The target is a BMC domain-containing protein from Sporosarcina: MKEALGMIEVFGVAHSIIIADSMLKTSNIRILSTEEVSQAYYTVVIVGDVDSVHLAIEQGREIADKADVLIASKVIARPMRETITNMLEKTYEK

The starting antibody Fv, numbered sequentially along each chain, is: VH: QVQLVQSGAEVKKPGASVKVSCKASGYTFTDYIINWVRQAPRQGLEWMGMISPDTGRTRYAQKFKDRVTMTRDTSTSTVYMELSSLRSEDTAVYYCARDKGISLFGSGMAYWGQGTLVTVSS VL: DIVMTQTPLSLSVTPGQPASISCRSSESLVNSNGKTLLYWYLHKPGQPPQLLIYLASNRASGVPDRFSGSGSGTDFTLKISRVEAEDVGVYYCMQSRGVSNTFGGGTKVEIK

In silico complex, binder last:
């Protein structure tokens, strides 16, 4: 709600772990989840204040791009509750 | 209101190339992967590859790897598929389709372009 | 690539009767999060393909509840509880577990 949501999708589980670790070490964010999606792509989902999330995603993108595994990323500054629930296929009690 | 509008039908000779466009509207272009799928006459659906409009990164089916190039132009919200060294068996209807968003797991290709007939004949 | 095998190649069905289409994959389609990356599409002549079922058993938006998907691991079924004239076309399964997406060979459904 007040926290921003960040997502970065990469090819391969090993790179998803490396990216998640790097973002945790360099920004004040939390890992909400790591999801295997399709075609061996993995999405790391982070939350934190909007500036921290932007910095984390920017660093994650740089690392993944250098390793030739970056698929996409997105930051949602003020996600609606329904967005989080639908995106993660989780039910958050209202 | 999600819409994918493809370029018109093309007639080509063997050995030529074709470039099909797919213009997206009604959503944030960079949030969703675009697939290309074709169907030759009397044959099934065939996945050709995908492009991430965010990064321009592509993945191609092995069958097409040496002949297909997919690109995008974020300023016009348009993806392109170019198939080179055309053969008669490349005669098909070519579709673009929007796949999952980065944040949407497993929703499949719910939105498709209208299709582009490419005919390869001598 | 993961090979998708559909049976039968065609069905001729009396309106109002059920239909059942099988799809088998050469490898498990279950990912590490327990999701089954299997999809069903209907392709009617003159139209783009239409998504019917995603993640093996979920109906896409606007798809009537007479369509249902089921299955596990490598064996999947699409059922139509009562076939209507508008259901005519070619049905395809597709997998998205492998690096490349692959379709089954298709099952043509016709009205008798």
């Amino acid at each position: 709600m007040k926290e921003a949501l960040g997502m970065i999708e990469v090819f391969g589980v090993a790179h998803s772990i490396i990216i998640a670790d790097s973002m945790l070490k360099t920004s004040n964010i939390r890992i909400l989840s790591t999801e295997e999606v399709s075609q061996a792509y993995y999405t790391v989902v982070i939350v934190g204040d909007v500036d921290s999330v932007h910095l984390a995603i920017e660093q994650g993108r740089e690392i993944a791009d250098k390793a030739d595994v970056l698929i996409a990323s997105k930051v949602i500054a003020r996600p609606m509750r329904e967005t989080i629930t639908n995106m993660l296929e989780k039910t958050y009690e209202k | 209101q999600v819409q994918l509008v493809q370029s018109g039908a093309e007639v080509k000779k063997p050995g030529a190339s074709v470039k099909v466009s797919c213009k997206a509207s009604g959503y944030t272009f960079t949030d969703y992967i675009i697939n290309w799928v074709r169907q030759a006459p009397r044959q099934g659906l065939e996945w050709m590859g995908m492009i991430s409009p965010d990064t321009g990164r592509t993945r191609y089916a092995q069958k097409f790897k040496d002949r297909v190039t997919m690109t995008r132009d974020t300023s016009t919200s348009t993806v392109y598929m170019e198939l080179s060294s055309l053969r008669s068996e490349d005669t098909a209807v070519y579709y673009c389709a929007r796949d999952k968003g980065i944040s949407l797991f497993g929703s499949g290709m719910a939105y498709w372009g209208q299709g582009t007939l490419v005919t390869v004949s001598s | 690539d993961i090979v998708m095998t559909q049976t039968p190649l065609s069905l001729s069905v009396t309106p109002g009767q059920p239909a059942s289409i099988s799809c088998r994959s050469s490898e498990s389609l279950v990912n590490s999060n327990g999701k089954t990356l299997l999809y069903w599409y209907l392709h009617k002549p003159g139209q783009p393909p239409q998504l019917l079922i995603y993640l093996a058993s979920n109906r896409a938006s606007g798809v009537p509840d007479r369509f249902s998907g089921s299955g596990s691991g490598t064996d999947f079924t699409l059922k139509i509880s009562r076939v209507e004239a508008e259901d005519v076309g070619v049905y395809y399964c597709m997998q998205s577990r492998g690096v490349s997406n692959t379709f089954g060979g298709g099952t043509k459904v016709e009205i008798k």

All structures and binding effects here are computed, not measured.

We begin with light V99->E in CDR-L3, where the valine's backbone hydrogen-bonds to target Q39. I'd call this mutation neutral for predicted binding, so the starting design remains the current lead. Glutamate gives up that bond and rests against target F11, apparently an even trade.

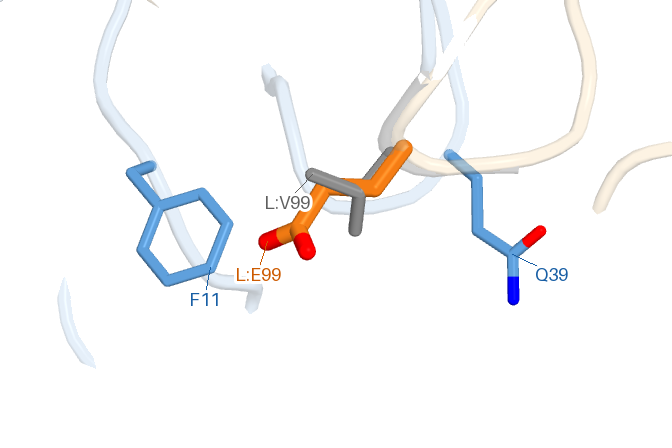
Light V99->E near target F11 and Q39, with the old side chain gray, the new one orange and target residues blue. Only one of the repeated predictions is pictured each time, with dashes for its possible hydrogen bonds; some don't hold up in repeat predictions, and the text doesn't count them.

Heavy S52->L replaces a CDR-H2 serine that sits against target I71 and hydrogen-bonds to its backbone. The predicted effect on binding is strongly unfavorable. The variant cannot be placed reliably on the target, so its contacts are unknown. Leucine has no hydroxyl and may be too large to sit so near the target backbone.

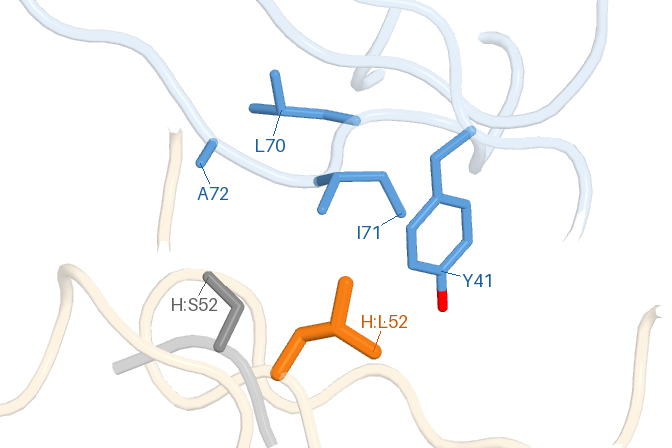
Heavy S52->L with target Y41, L70, I71 and A72.

Light S32->H changes a CDR-L1 serine that hydrogen-bonds to target E36 through both backbone and side chain. After this mutation, the binder is expected to bind as before. Histidine keeps those bonds and adds one to target Y42, but heavy R57 loses its bond to target L70, which may offset the gain.

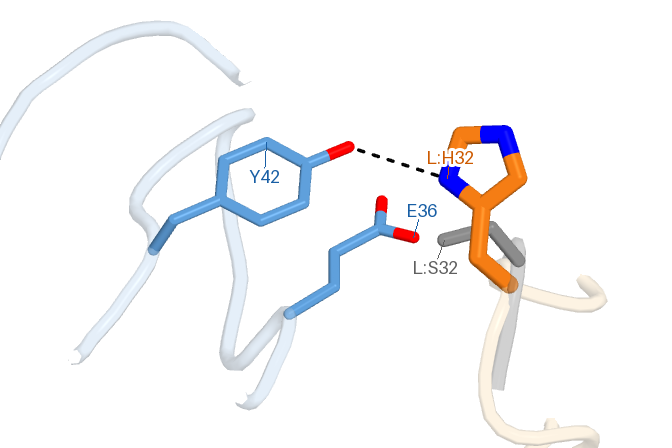
Light S32->H with target E36 and Y42.

Heavy R59->K shortens a CDR-H2 residue lying against target F11 and Y41. The variant is predicted to bind about as well as the current lead. Lysine only grazes those rings and target Q39, suggesting that the arginine's closer packing contributes little.

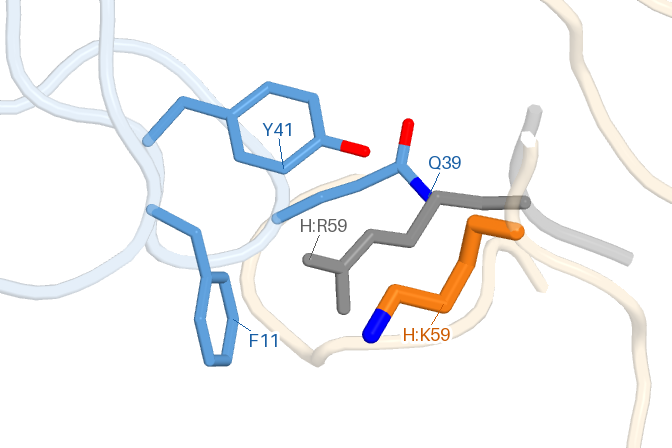
Heavy R59->K with target F11, Q39 and Y41.

Heavy D54->S alters a CDR-H2 aspartate that forms a salt bridge with target R61, touches A72 and hydrogen-bonds to the S73 backbone. Between the current lead and this variant, the better predicted binder is the lead. Serine merely brushes target R61, I71 and A72, probably lacking the charge and reach to hold this site.

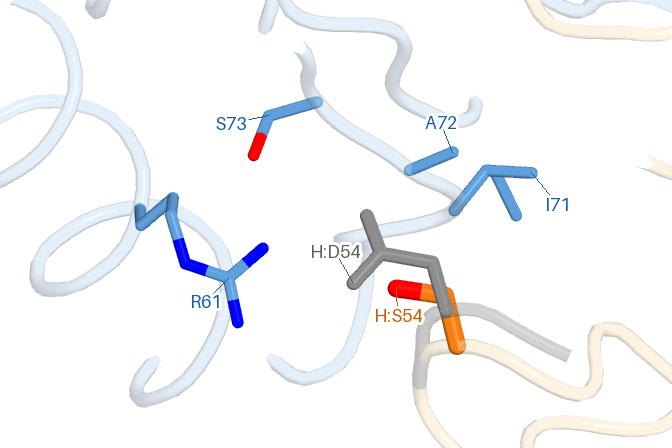
Heavy D54->S with target R61, I71, A72 and S73.

Light V99->I returns to the valine whose backbone bonds to target Q39. Applied to this binder, it yields predicted binding equivalent to the current lead's. The bond persists, and the extra methyl group seems to find nothing useful to touch.

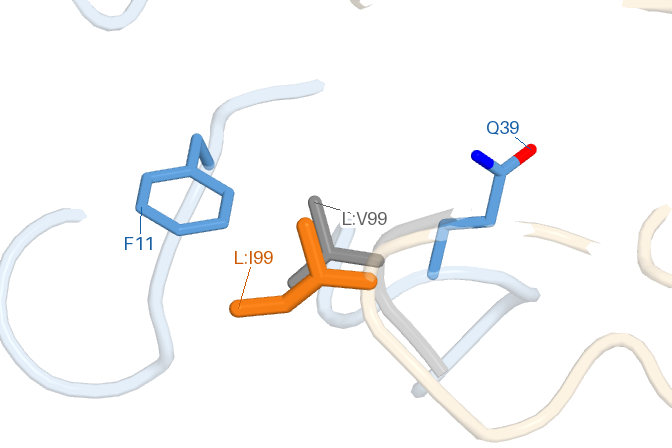
Light V99->I with target F11 and Q39.

Heavy D54->I puts a hydrophobic side chain where aspartate engages target R61, A72 and S73. I'd call it a loser for predicted binding. Isoleucine still meets A72, and contacts shift in other loops, but these apparently cannot replace the salt bridge and hydrogen bond.

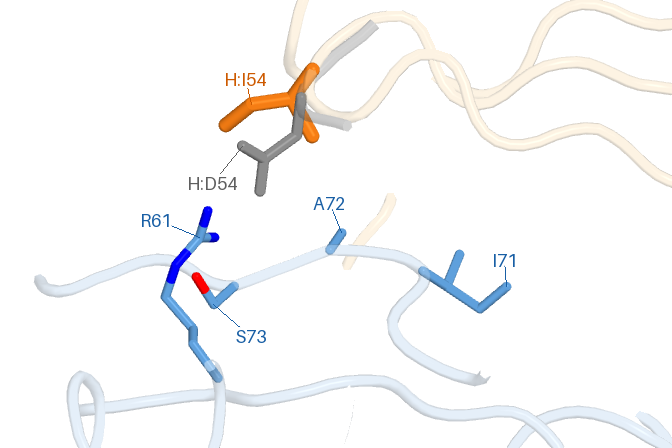
Heavy D54->I with target R61, I71, A72 and S73.

Heavy I102->R introduces a charge in CDR-H3, where isoleucine lies across target M7, I8, E9, A72, S73 and K74. The computed effect on binding is unfavorable. Arginine touches only E9 and A72, and it forms a salt bridge with E9 while heavy K100 loses its own. The likely lesson is that broad packing has been sacrificed for a charge pair the binder already had.

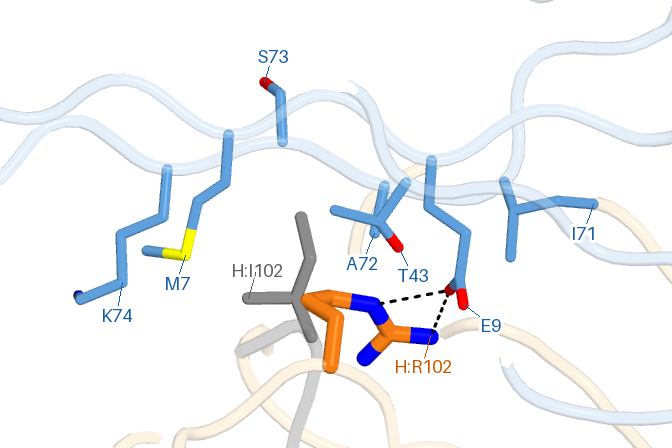
Heavy I102->R with target M7, E9, A72, S73 and K74.

Heavy D54->G removes the side chain that reaches target R61, A72 and S73. After this mutation, the binder is predicted to bind more loosely. Glycine makes no lasting contact with the target. Since serine, isoleucine and glycine all fall short, the carboxylate itself probably matters.

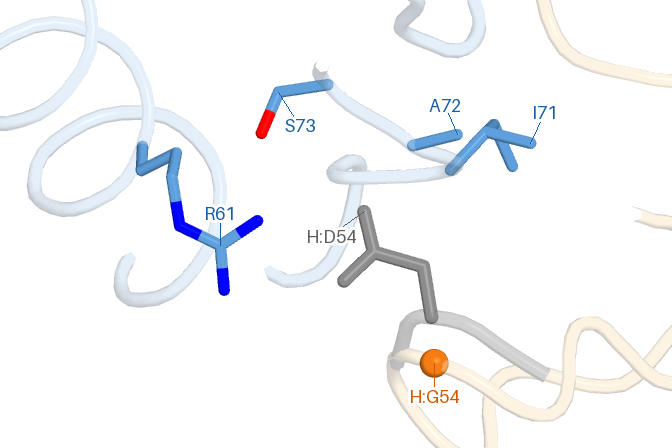
Heavy D54->G with target R61, I71, A72 and S73.

The next round tries heavy R57->T in CDR-H2. The arginine forms salt bridges with target D65 and D68 and hydrogen-bonds to the backbones of D68 and L70. The variant is expected to bind as well as the current lead. Threonine keeps only the L70 bond, while light N101 gains one to target Q39 and heavy M50 leaves target Y41. The salt bridges may be worth less than they appear, as charges must shed water to pair.

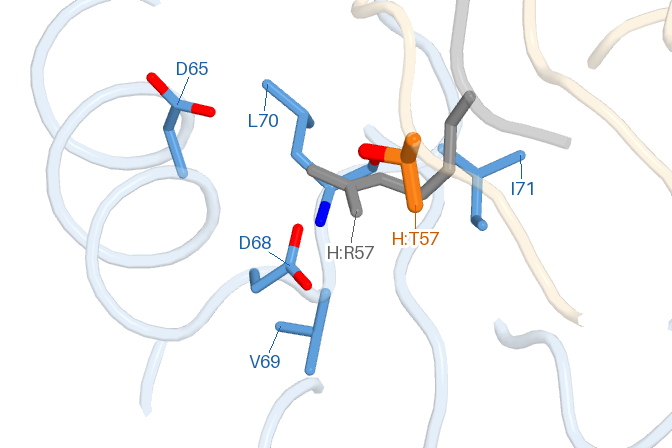
Heavy R57->T with target D65, D68 and L70.

Light N33->Y enlarges a CDR-L1 asparagine that hydrogen-bonds to the backbone of target E36. Of the two designs, the current lead is expected to bind better than the variant. Tyrosine spreads over target T34, E35 and E36 and bonds to the T34 backbone instead. Its wider contact may be a poor substitute for the small amide's well-placed bond.

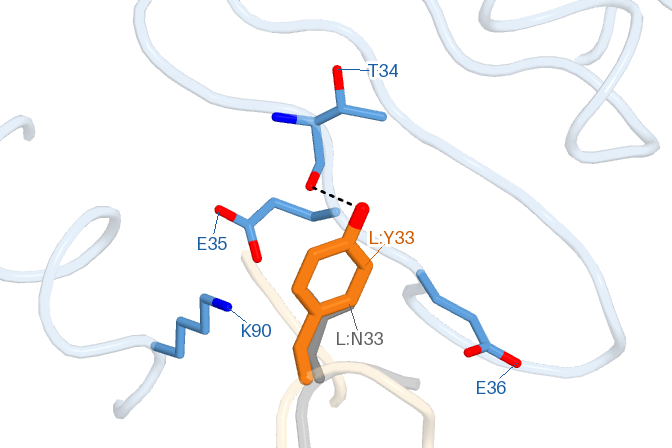
Light N33->Y with target T34, E35, E36 and K90.

Light N101->S trims a CDR-L3 residue resting against target Q39. The mutation yields a binder predicted to match the current lead. Serine hydrogen-bonds to Q39 while light V99 loses its bond to the same residue, so the changes plausibly cancel.

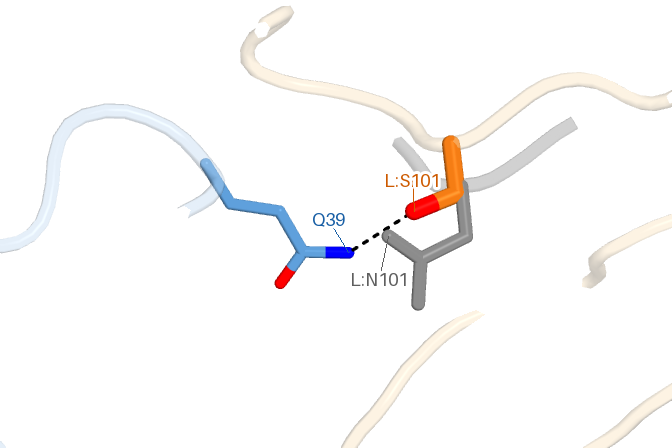
Light N101->S with target Q39.

Light G98->A adds a methyl group to a CDR-L3 glycine that hardly reaches target Q39. I'd call it neutral for predicted binding. Alanine stays just as peripheral, and a new contact between light V99 and target F11 seems to add little. The starting design is still the current lead.

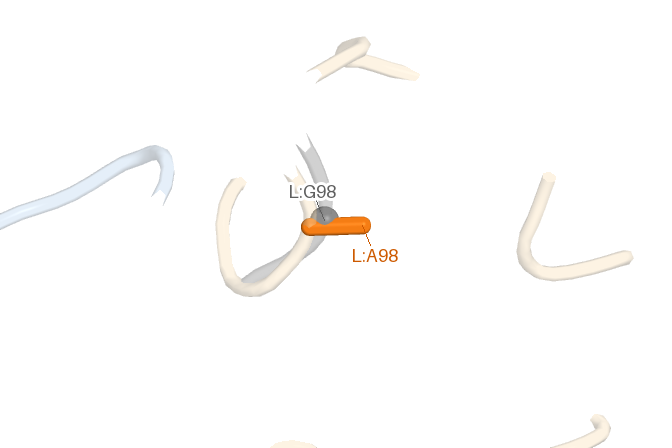
Light G98->A, with no target residue close enough to draw.

Heavy R57->K keeps the positive charge where arginine engages target D65, D68 and L70. The predicted effect on binding is favorable, and this variant becomes the current lead. Lysine concentrates on D68, keeping the salt bridge, packing and backbone hydrogen bond there. Elsewhere, heavy L104 gains contact with target V45 and M87, and light V99 with target F11, while heavy S103 leaves target M7. Lysine may hold D68 while letting the other loops settle better.

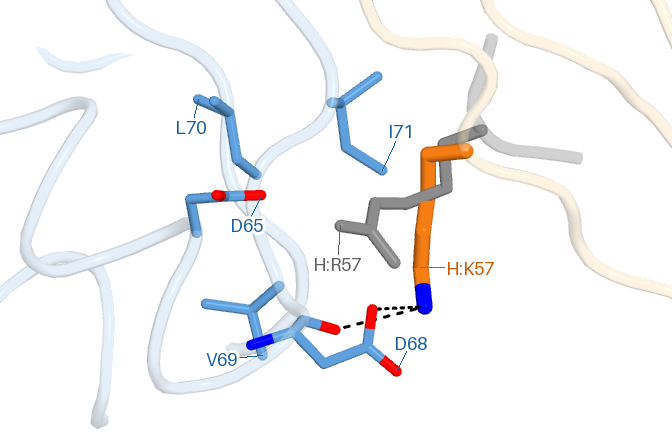
Heavy R57->K with target D65, D68 and L70.

On this new lead, light N31->Y replaces a CDR-L1 asparagine that touches target E36 and hydrogen-bonds to its backbone. After the mutation, the binder is expected to bind more loosely. Tyrosine lies along target E36, V37 and S38 and bonds to the Q39 and A40 backbones, but heavy L104 loses target V45 and M87. Accommodating the rigid ring may disturb the fit elsewhere.

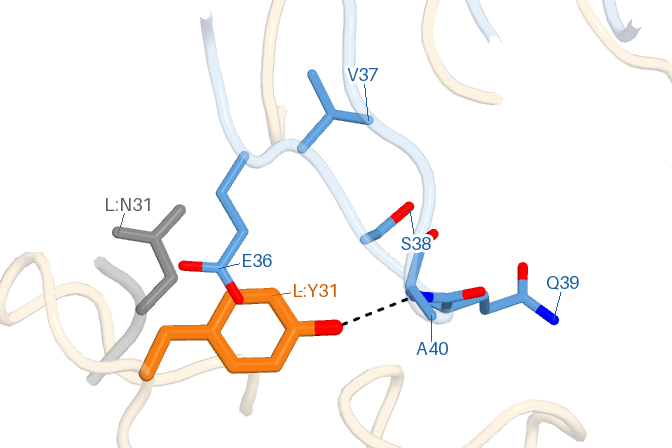
Light N31->Y with target E36, V37, S38, Q39 and A40.

Heavy L104->V shortens a CDR-H3 leucine nestled against target V45, M87 and L88. The variant is predicted to bind more tightly than the current lead, and it is carried forward with heavy K57. Valine has no stable target contact, but heavy K100 now meets target Y41 and heavy F105 meets target T43. The smaller residue may help its neighbors seat, though its own contacts do not explain the gain.

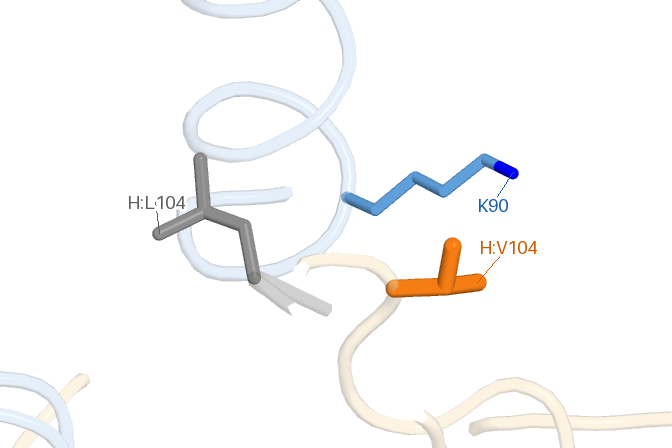
Heavy L104->V near target K90, with the old binder laid onto the new pose.

Heavy F105->L removes the adjacent CDR-H3 ring, which covers target E35, V37, T43 and M87. Between this variant and the current lead, the better predicted binder is the lead. Leucine reaches only E35 and V37, and heavy R59 loses target Y41. Spanning this patch probably takes the broader aromatic side chain.

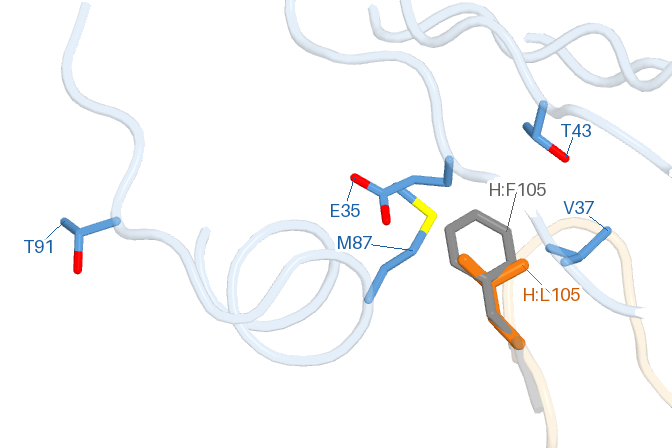
Heavy F105->L with target E35, V37, T43, M87 and T91.

Light N31->R revisits the asparagine that touches target E36 and bonds to its backbone. Applied to the current lead, it yields equivalent predicted binding and is not kept. Arginine leans on E36 without a hydrogen bond or salt bridge, and heavy S103 gains contact with target M87. The backbone bond thus seems dispensable, which points to shape as tyrosine's problem here.

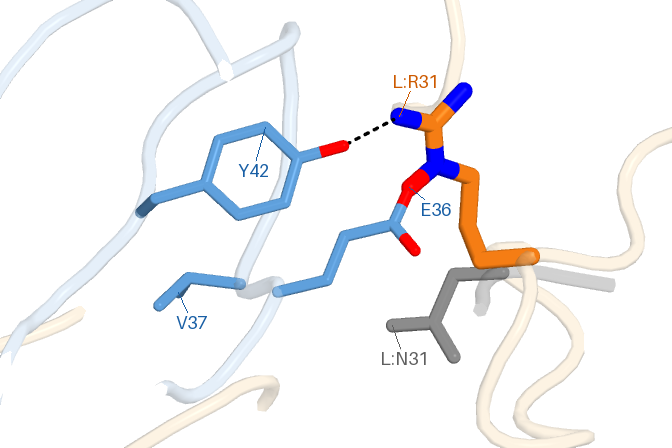
Light N31->R with target E36, V37 and Y42.

The best design of the series carries heavy R57->K/L104->V and is predicted to bind far better than the start, with a confidently modelled interface: VH: QVQLVQSGAEVKKPGASVKVSCKASGYTFTDYIINWVRQAPRQGLEWMGMISPDTGKTRYAQKFKDRVTMTRDTSTSTVYMELSSLRSEDTAVYYCARDKGISVFGSGMAYWGQGTLVTVSS VL: DIVMTQTPLSLSVTPGQPASISCRSSESLVNSNGKTLLYWYLHKPGQPPQLLIYLASNRASGVPDRFSGSGSGTDFTLKISRVEAEDVGVYYCMQSRGVSNTFGGGTKVEIK

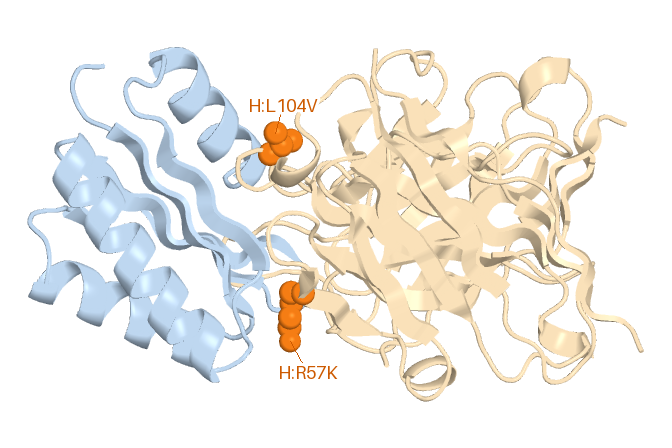
The final complex, with the target pale blue, the binder pale orange and the side chains of heavy R57->K/L104->V as orange spheres.

The predictions favor a binder that covers the target's strands with hydrophobic CDR-H3 side chains and secures nearby backbone and charges with compact polar ones. In CDR-H3, that means heavy I102 over target M7 and A72 to K74, aromatic heavy F105 over target V37, T43 and M87, and valine rather than leucine at heavy 104, with heavy K100 pairing with target E9. In CDR-H2, they favor small, hydrogen-bonding heavy S52 at target I71, acidic heavy D54 facing target R61 and S73, and lysine at heavy 57 facing target D68.

The light chain holds target E36 and Q39 and is more forgiving: the substitutions tried at light 32, 98, 99 and 101, like the one at heavy 59, leave predicted binding about level. The predictions argue against bulk at heavy 52, losing the acid at heavy 54, arginine at heavy 102, losing the ring at heavy 105, and tyrosine at light 31 or 33, even though it touches more of the target.